# Designing a minibinder against a YlxR domain

The target is a YlxR domain-containing protein from Desulfobulbales.

Target sequence: MEPIRTCVACGRKGEKSALQRFVWGEDSPIRDTDGCAPGRGAYCCRDERCLERFAGQRKKWKRVFRL

Its site combines a helical face, running from Glu48 to Trp61, with strands and loops bearing Gln20, Phe22, Pro29, Arg31 and Thr33. The 94-residue binder meets it mainly through helix 3.

Starting binder: SKLIRKIKRLFKIIKKNKRIKKHPEVKKLQTMIRMYLAELKETALKYDKLIKKASKKNKKKYKREEKKIDKELERVIKRLYKKLKKLVKKLENA

Predicted complex (target, then binder):
């Protein structure tokens, strides 16, 4: 049974494989497709609207990634 | 690809103008384009692995699957690129 994660943009819950994992890069979130990148992960729906909201949350990234 | 080269040129223009670079909507669109470019790269790596292990029949299937995914990803990237290009032109004229 896969762990459940919550989309940071819309709040929907889903299995880990159904969501996109992001980790903190140098200056922005970067996609972690292998699931193996070190650091705190944030998860987001594959939906373009969710990605747009997440990409626009620049002021809130500190909280999301515990920077 | 031609789209990726266009994106690189546009990103260079943005880098040279700090006012444009700092604009919140420019930052958002660049971030989105980077996210989808990463997915395009990851799709290529995934299908390279699958094709290397596959039987002859399955290789053709995987190539078709990758092509469909790449087309959809490139369509989204092109739409975002056009939005970003229009915004940059507007900001250059302001």
């Amino acid at each position: 049974m896969e762990p459940i994660r919550t989309c940071v943009a819309c709040g929907r819950k889903g299995e880990k494989s159904a969501l996109q994992r992001f980790v903190w890069g140098e200056d922005s979130p970067i996609r972690d497709t292998d699931g193996c990148a070190p650091g705190r992960g944030a998860y987001c729906c594959r939906d373009e609207r969710c990605l747009e909201r997440f990409a626009g949350q620049r002021k809130k990234w500190k909280r999301v990634f515990r920077l | 690809s031609k789209l990726i080269r266009k994106i690189k040129r546009l990103f260079k223009i943005i880098k040279k103008n700090k006012r444009i670079k700092k604009h919140p909507e420019v930052k958002k669109l660049q971030t989105m384009i980077r996210m989808y470019l990463a997915e395009l790269k990851e799709t290529a790596l995934k299908y390279d692995k699958l094709i290397k292990k596959a039987s002859k029949k399955n290789k053709k299937k995987y190539k078709r699957e990758e092509k469909k995914i790449d087309k959809e990803l490139e369509r989204v990237i092109k739409r975002l690129y056009k939005k970003l290009k229009k915004l940059v032109k507007k900001l250059e004229n302001a």

Every structure and binding effect here is computed by a model, not measured. Each mutant is compared with the parent sequence, the best design so far. Changes always refer to the binder.

## Along helix 3

I'd call Glu39 to Asp, Glu42 to Asp and Val76 to Met a predicted loser for binding. In the parent, both glutamates form salt bridges with target Arg31, and Glu39 also with Arg46, while Val76 on helix 4 only grazes target Glu48. Shorter acids may not reach, but the mutant has no reliable placement to check.

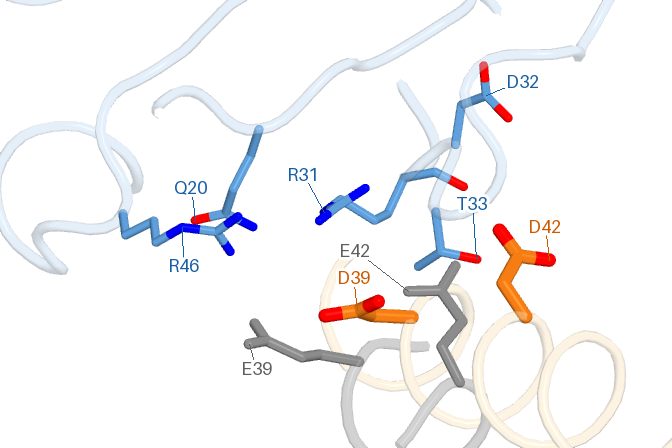
Glu39 to Asp and Glu42 to Asp near target Arg31, Thr33 and Arg46, with old side chains gray, new ones orange and target residues blue. The close-ups each come from a single predicted structure, whose polar contacts are dashed; the text counts only contacts that most of the models share.

It would seem that Thr31 to Met, Glu39 to Trp and Glu42 to Tyr leave predicted affinity lower. Binder Thr31 rests against target Ala55 in the parent. The model cannot place this bulkier mutant confidently, perhaps because aromatics replace both acids facing target Arg31.

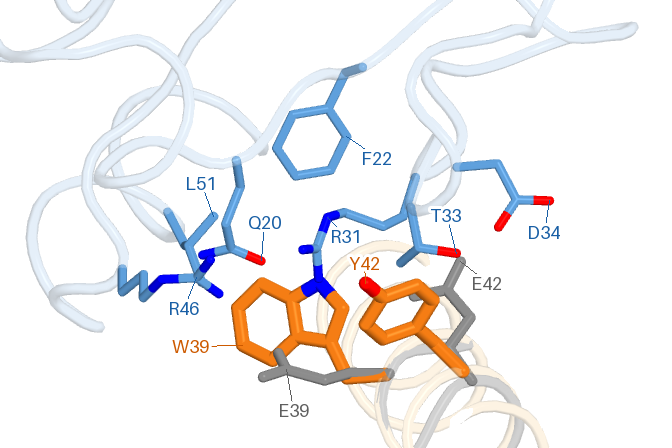
Glu39 to Trp and Glu42 to Tyr, overlaid on the parent's pose near target Arg31, Thr33 and Arg46.

Our model estimates that Tyr36 to Ile diminishes binding. The parent's ring lies against target Leu51, and a shorter, branched side chain may cover it poorly, though the new arrangement is uncertain.

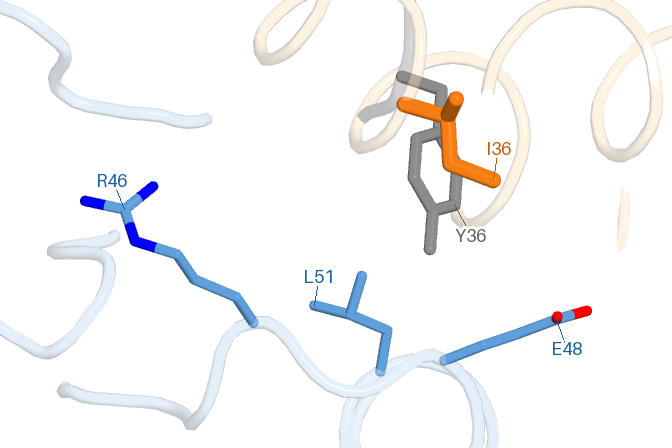
Tyr36 to Ile beside target Arg46, Glu48 and Leu51.

When Lys27 to Arg, Lys28 to His and Glu42 to Leu enter the parent sequence, predicted binding weakens. No dependable pose emerges. Position 27 stays positive beside target Arg58, while the side chains that paired with target Glu52 and Arg31 are replaced.

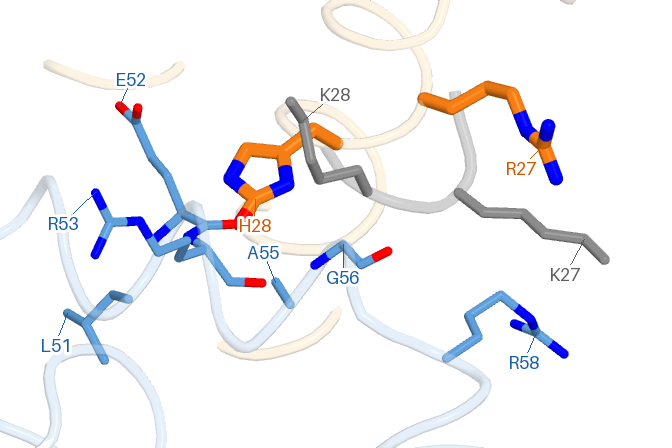
Lys27 to Arg and Lys28 to His near target Glu52, Ala55 and Arg58.

Per the model, Met35 to Tyr, Glu42 to Tyr and Arg79 to Tyr appear to compromise binding. The parent's Met35 nestles against target Phe22 and Phe54, and its Arg79 pairs with target Glu48. Removing two charge pairs could matter, but the docking is too doubtful to tell.

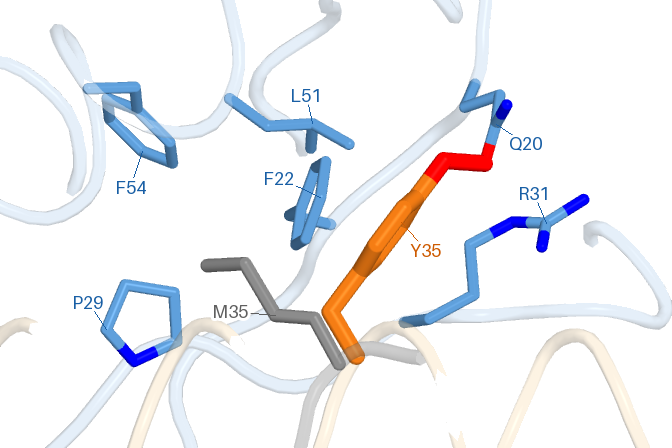
Met35 to Tyr among target Phe22, Pro29, Leu51 and Phe54.

I'd call Glu39 to Val a loser for predicted binding. Valine cannot replace the salt bridges to target Arg31 and Arg46, a plausible cause, although the model settles on no clear pose.

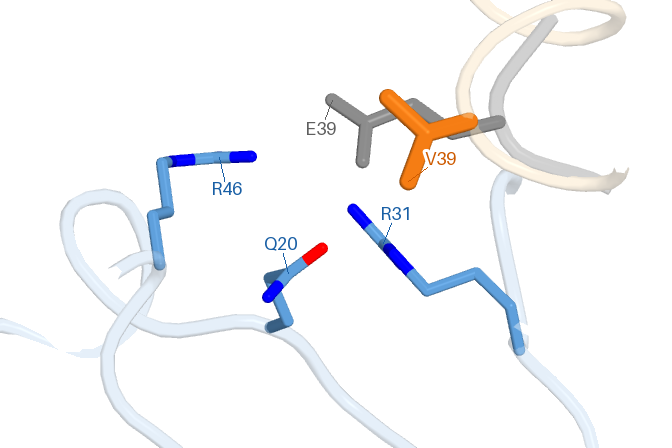
Glu39 to Val near target Gln20, Arg31 and Arg46.

## The Arg58 edge and the aromatic patch

It would seem that Lys27 to Glu leaves predicted affinity far higher. Lysine held a positive charge against target Arg58; glutamate forms a salt bridge there and also touches Trp61. Turning repulsion into attraction apparently outweighs the nearby negative charge of target Asp27 and the loss of binder Glu39's bridge to Arg31. This mutant becomes the parent.

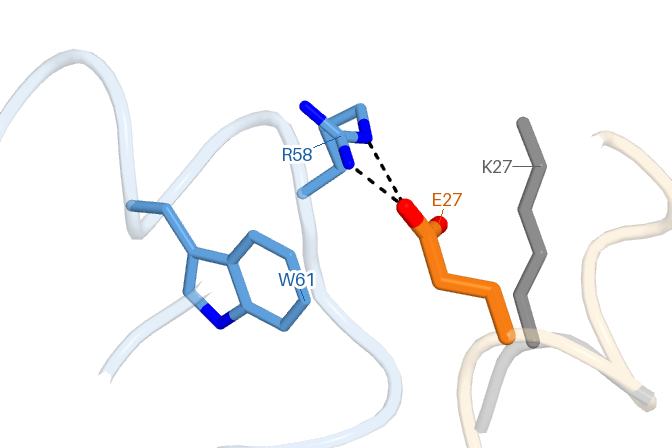
Lys27 to Glu beside target Arg58 and Trp61.

Our model estimates that Glu27 to Met, Met35 to Phe and Glu39 to Ser greatly diminish binding. Phe35 reaches more of the target, including Pro29 and Trp61, and Ser39 hydrogen-bonds to the target's Arg31 backbone instead of Gln20. However, Met27 makes no lasting contact and the binder shifts. The salt bridges to target Arg58, Glu52 and Arg31 vanish, which probably dominates.

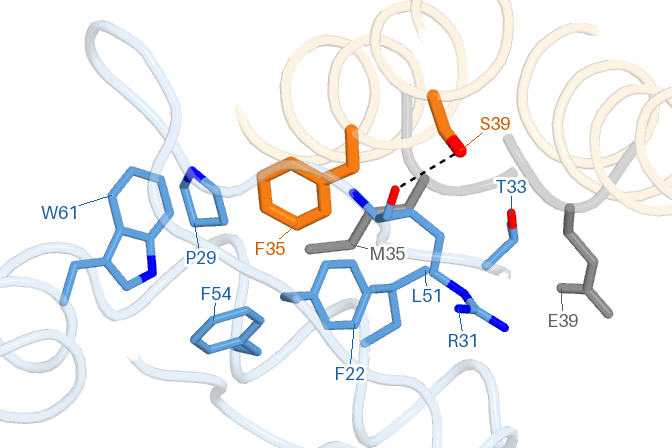
Met35 to Phe and Glu39 to Ser near target Phe22, Pro29, Arg31 and Phe54.

With Glu27 to Trp, Met35 to Val and Glu39 to Asp in the parent, modelled binding weakens. Trp27 lies against target Arg58 and Trp61 but offers no charge, and the smaller Val35 loses target Phe54. Asp39 gains a bridge to target Arg31, seemingly too little compensation.

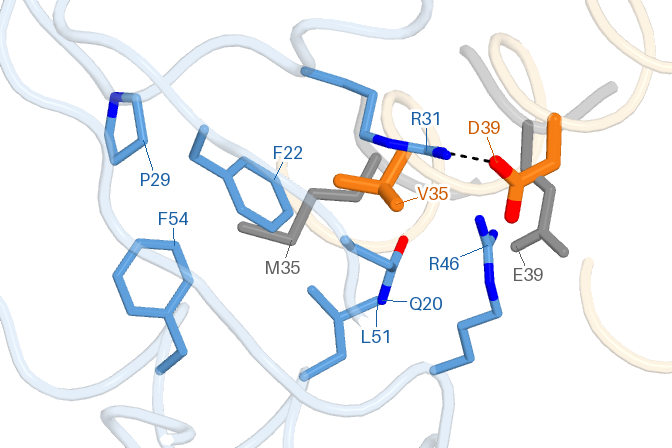
Met35 to Val and Glu39 to Asp near target Phe22, Arg31, Leu51 and Phe54.

## The periphery and the center

Per the model, Glu72 to Lys appears roughly neutral for binding. Neither side chain at this helix 4 position consistently touches the target, and the parent stays.

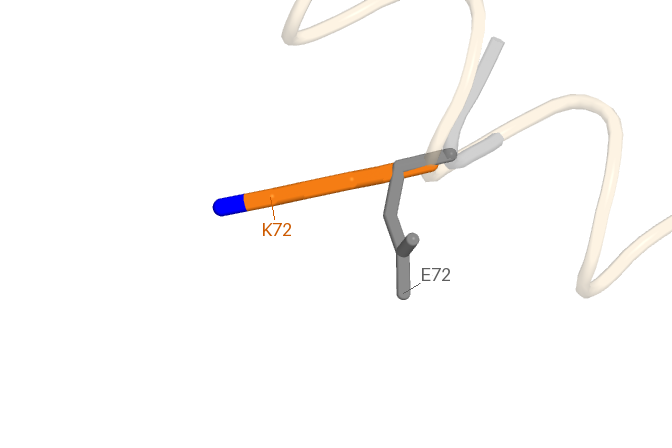
Glu72 to Lys, with no target residue close enough to draw.

I'd call Met35 to Phe, Leu45 to Lys and Glu72 to Lys a big predicted winner. Phe35 keeps methionine's contacts with target Phe22, Leu51 and Phe54 and adds Pro29, while binder Glu39 regains target Arg31. Neither lysine engages the target. A flat ring filling this hydrophobic patch is the likeliest explanation, though Lys45 may contribute. Unlike the earlier Phe35 mutant, this one retains both Glu27 and Glu39. All three changes carry forward.

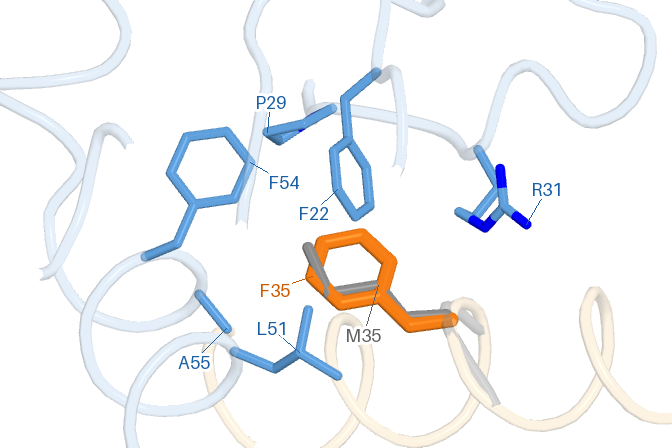
Met35 to Phe among target Phe22, Pro29, Leu51 and Phe54.

It would seem that Lys2 to Arg leaves predicted affinity about where it was. This helix 1 swap preserves charge and has no stable target contact either way, so it is not kept.

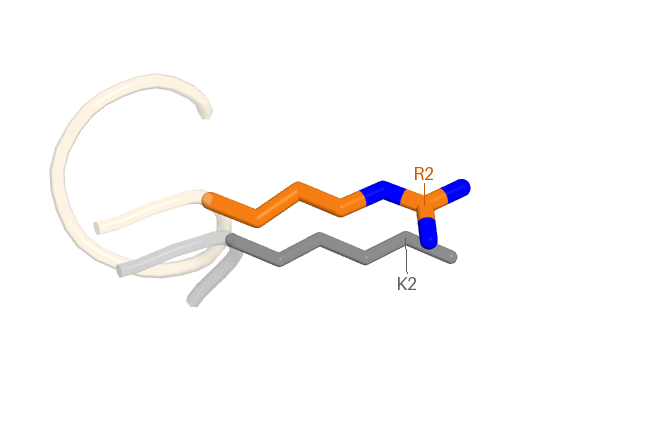
Lys2 to Arg, with no target residue within drawing range.

## From Arg31 to the helical face

Our model estimates that Ile7 to Val, Glu39 to Asp and Glu42 to His boost binding. Asp39 keeps the bridge to target Arg31 but drops Gln20 and Arg46. His42 still touches target Thr33 without bridging Arg31, binder Phe35 trades target Leu51 for Arg31, and Val7 lies off the interface. These contacts do not explain the gain, and Asp39 also appears in two losing mutants. The trio joins the parent sequence.

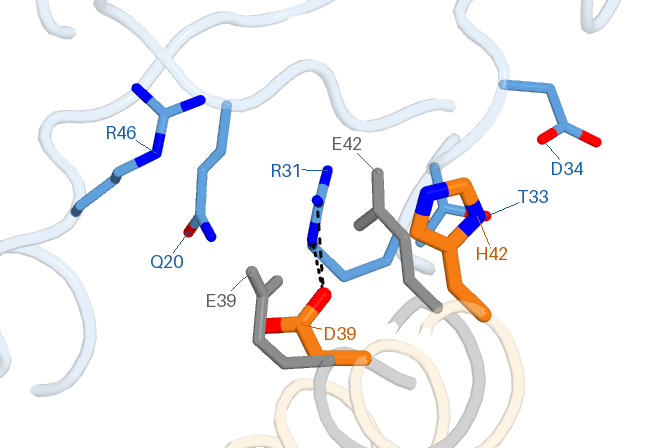
Glu39 to Asp and Glu42 to His near target Arg31, Thr33 and Arg46.

When Phe35 to Tyr, Tyr36 to Asp and Leu80 to Tyr are introduced, predicted binding weakens sharply. Tyr35 hydrogen-bonds to the target's Ala55 backbone but leaves Phe54 and Arg31. Asp36 exchanges target Leu51 for a bridge to Arg31. Tyr80, where leucine only brushed target Glu48, hydrogen-bonds to Glu48 and Glu52, while binder Lys28 loses its Glu52 bridge. The new polar contacts apparently cannot repay these losses.

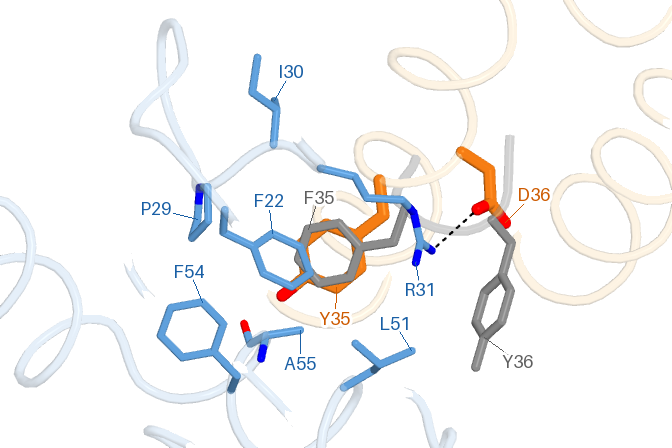
Phe35 to Tyr and Tyr36 to Asp near target Phe22, Arg31, Leu51 and Phe54.

Per the model, Lys28 to Glu, Met32 to Leu and Tyr36 to Asn appear to compromise binding severely. In the parent, Lys28 and Met32 both meet target Glu52, and Tyr36 covers Leu51. An acid facing Glu52 should be repelled, but no trustworthy pose is available to confirm it.

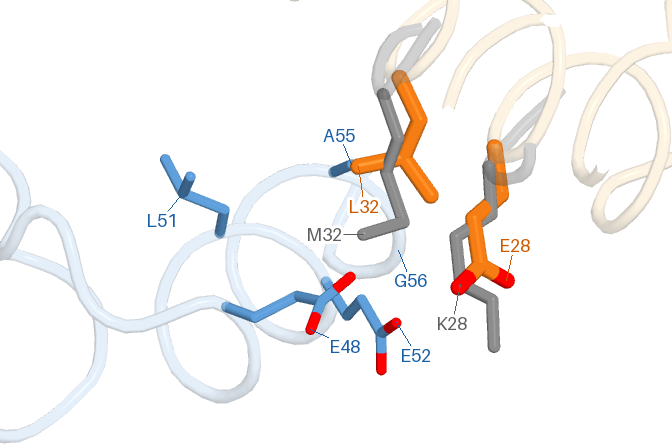
Lys28 to Glu and Met32 to Leu near target Leu51, Glu52 and Ala55.

I'd call Glu27 to Lys, Asp39 to Gln and His42 to Glu a predicted loser. The binder moves, and Lys27 makes none of glutamate's contacts. Gln39 swaps a salt bridge for hydrogen bonds to the target's Pro29 and Arg31 backbone, Glu42 touches target Ile30 rather than Thr33, and binder Lys28 releases Glu52. The lost charge pairs are the likely cost.

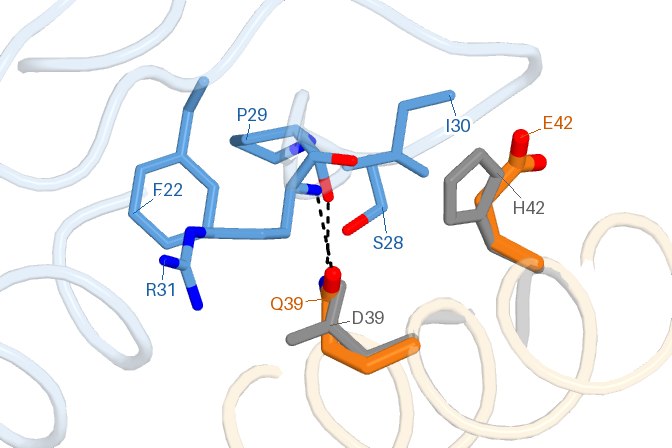
Asp39 to Gln and His42 to Glu near target Pro29, Ile30 and Arg31, with the parent laid onto the new pose.

It would seem that Glu27 to Asp, Lys28 to Gln and Tyr36 to Trp leave predicted affinity far lower. Aspartate may fall short of target Arg58, glutamine cannot form a salt bridge with Glu52, and tryptophan may crowd Leu51. With the placement unresolved, these remain guesses.

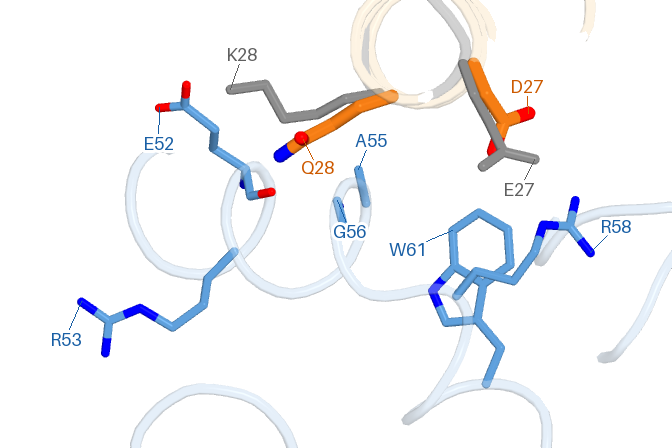
Glu27 to Asp and Lys28 to Gln, overlaid on the parent's pose near target Glu52, Arg58 and Trp61.

## What the target wants

The best design carries Val7, Glu27, Phe35, Asp39, His42, Lys45 and Lys72. It is predicted to bind far better than the start, with a confidently modelled interface.

Final binder: SKLIRKVKRLFKIIKKNKRIKKHPEVEKLQTMIRFYLADLKHTAKKYDKLIKKASKKNKKKYKREEKKIDKKLERVIKRLYKKLKKLVKKLENA

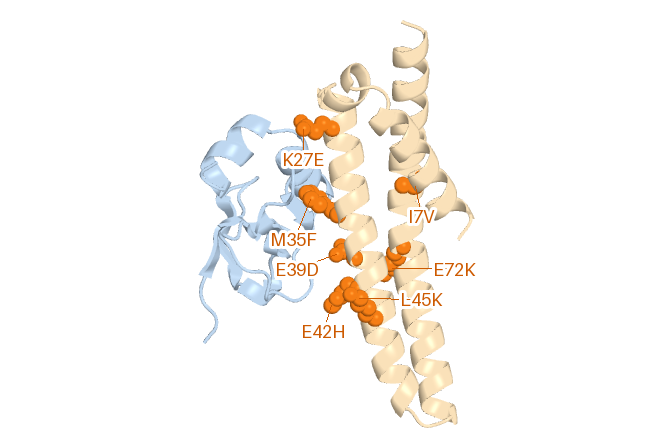
The final complex, with the target pale blue, the binder pale orange and side chains that differ from the start as orange spheres.

The predictions favor a hydrophobic center flanked by complementary charges. The clearest evidence supports binder Glu27 opposite target Arg58. They also favor Phe35 against target Phe22, Pro29 and Phe54, Tyr36 over Leu51, and an acid at 39 for Arg31. Binder Lys28 and Arg79 supply positive partners for target Glu52 and Glu48, though neither is tested alone. Position 42 accepts histidine beside target Thr33, and conservative or charge-swapping changes at 2 and 72, respectively, matter little.

The predictions argue against a positive charge at 27, isoleucine at 36, valine at 39, and combinations that add contacts at the expense of the salt bridges to target Arg58 and Glu52.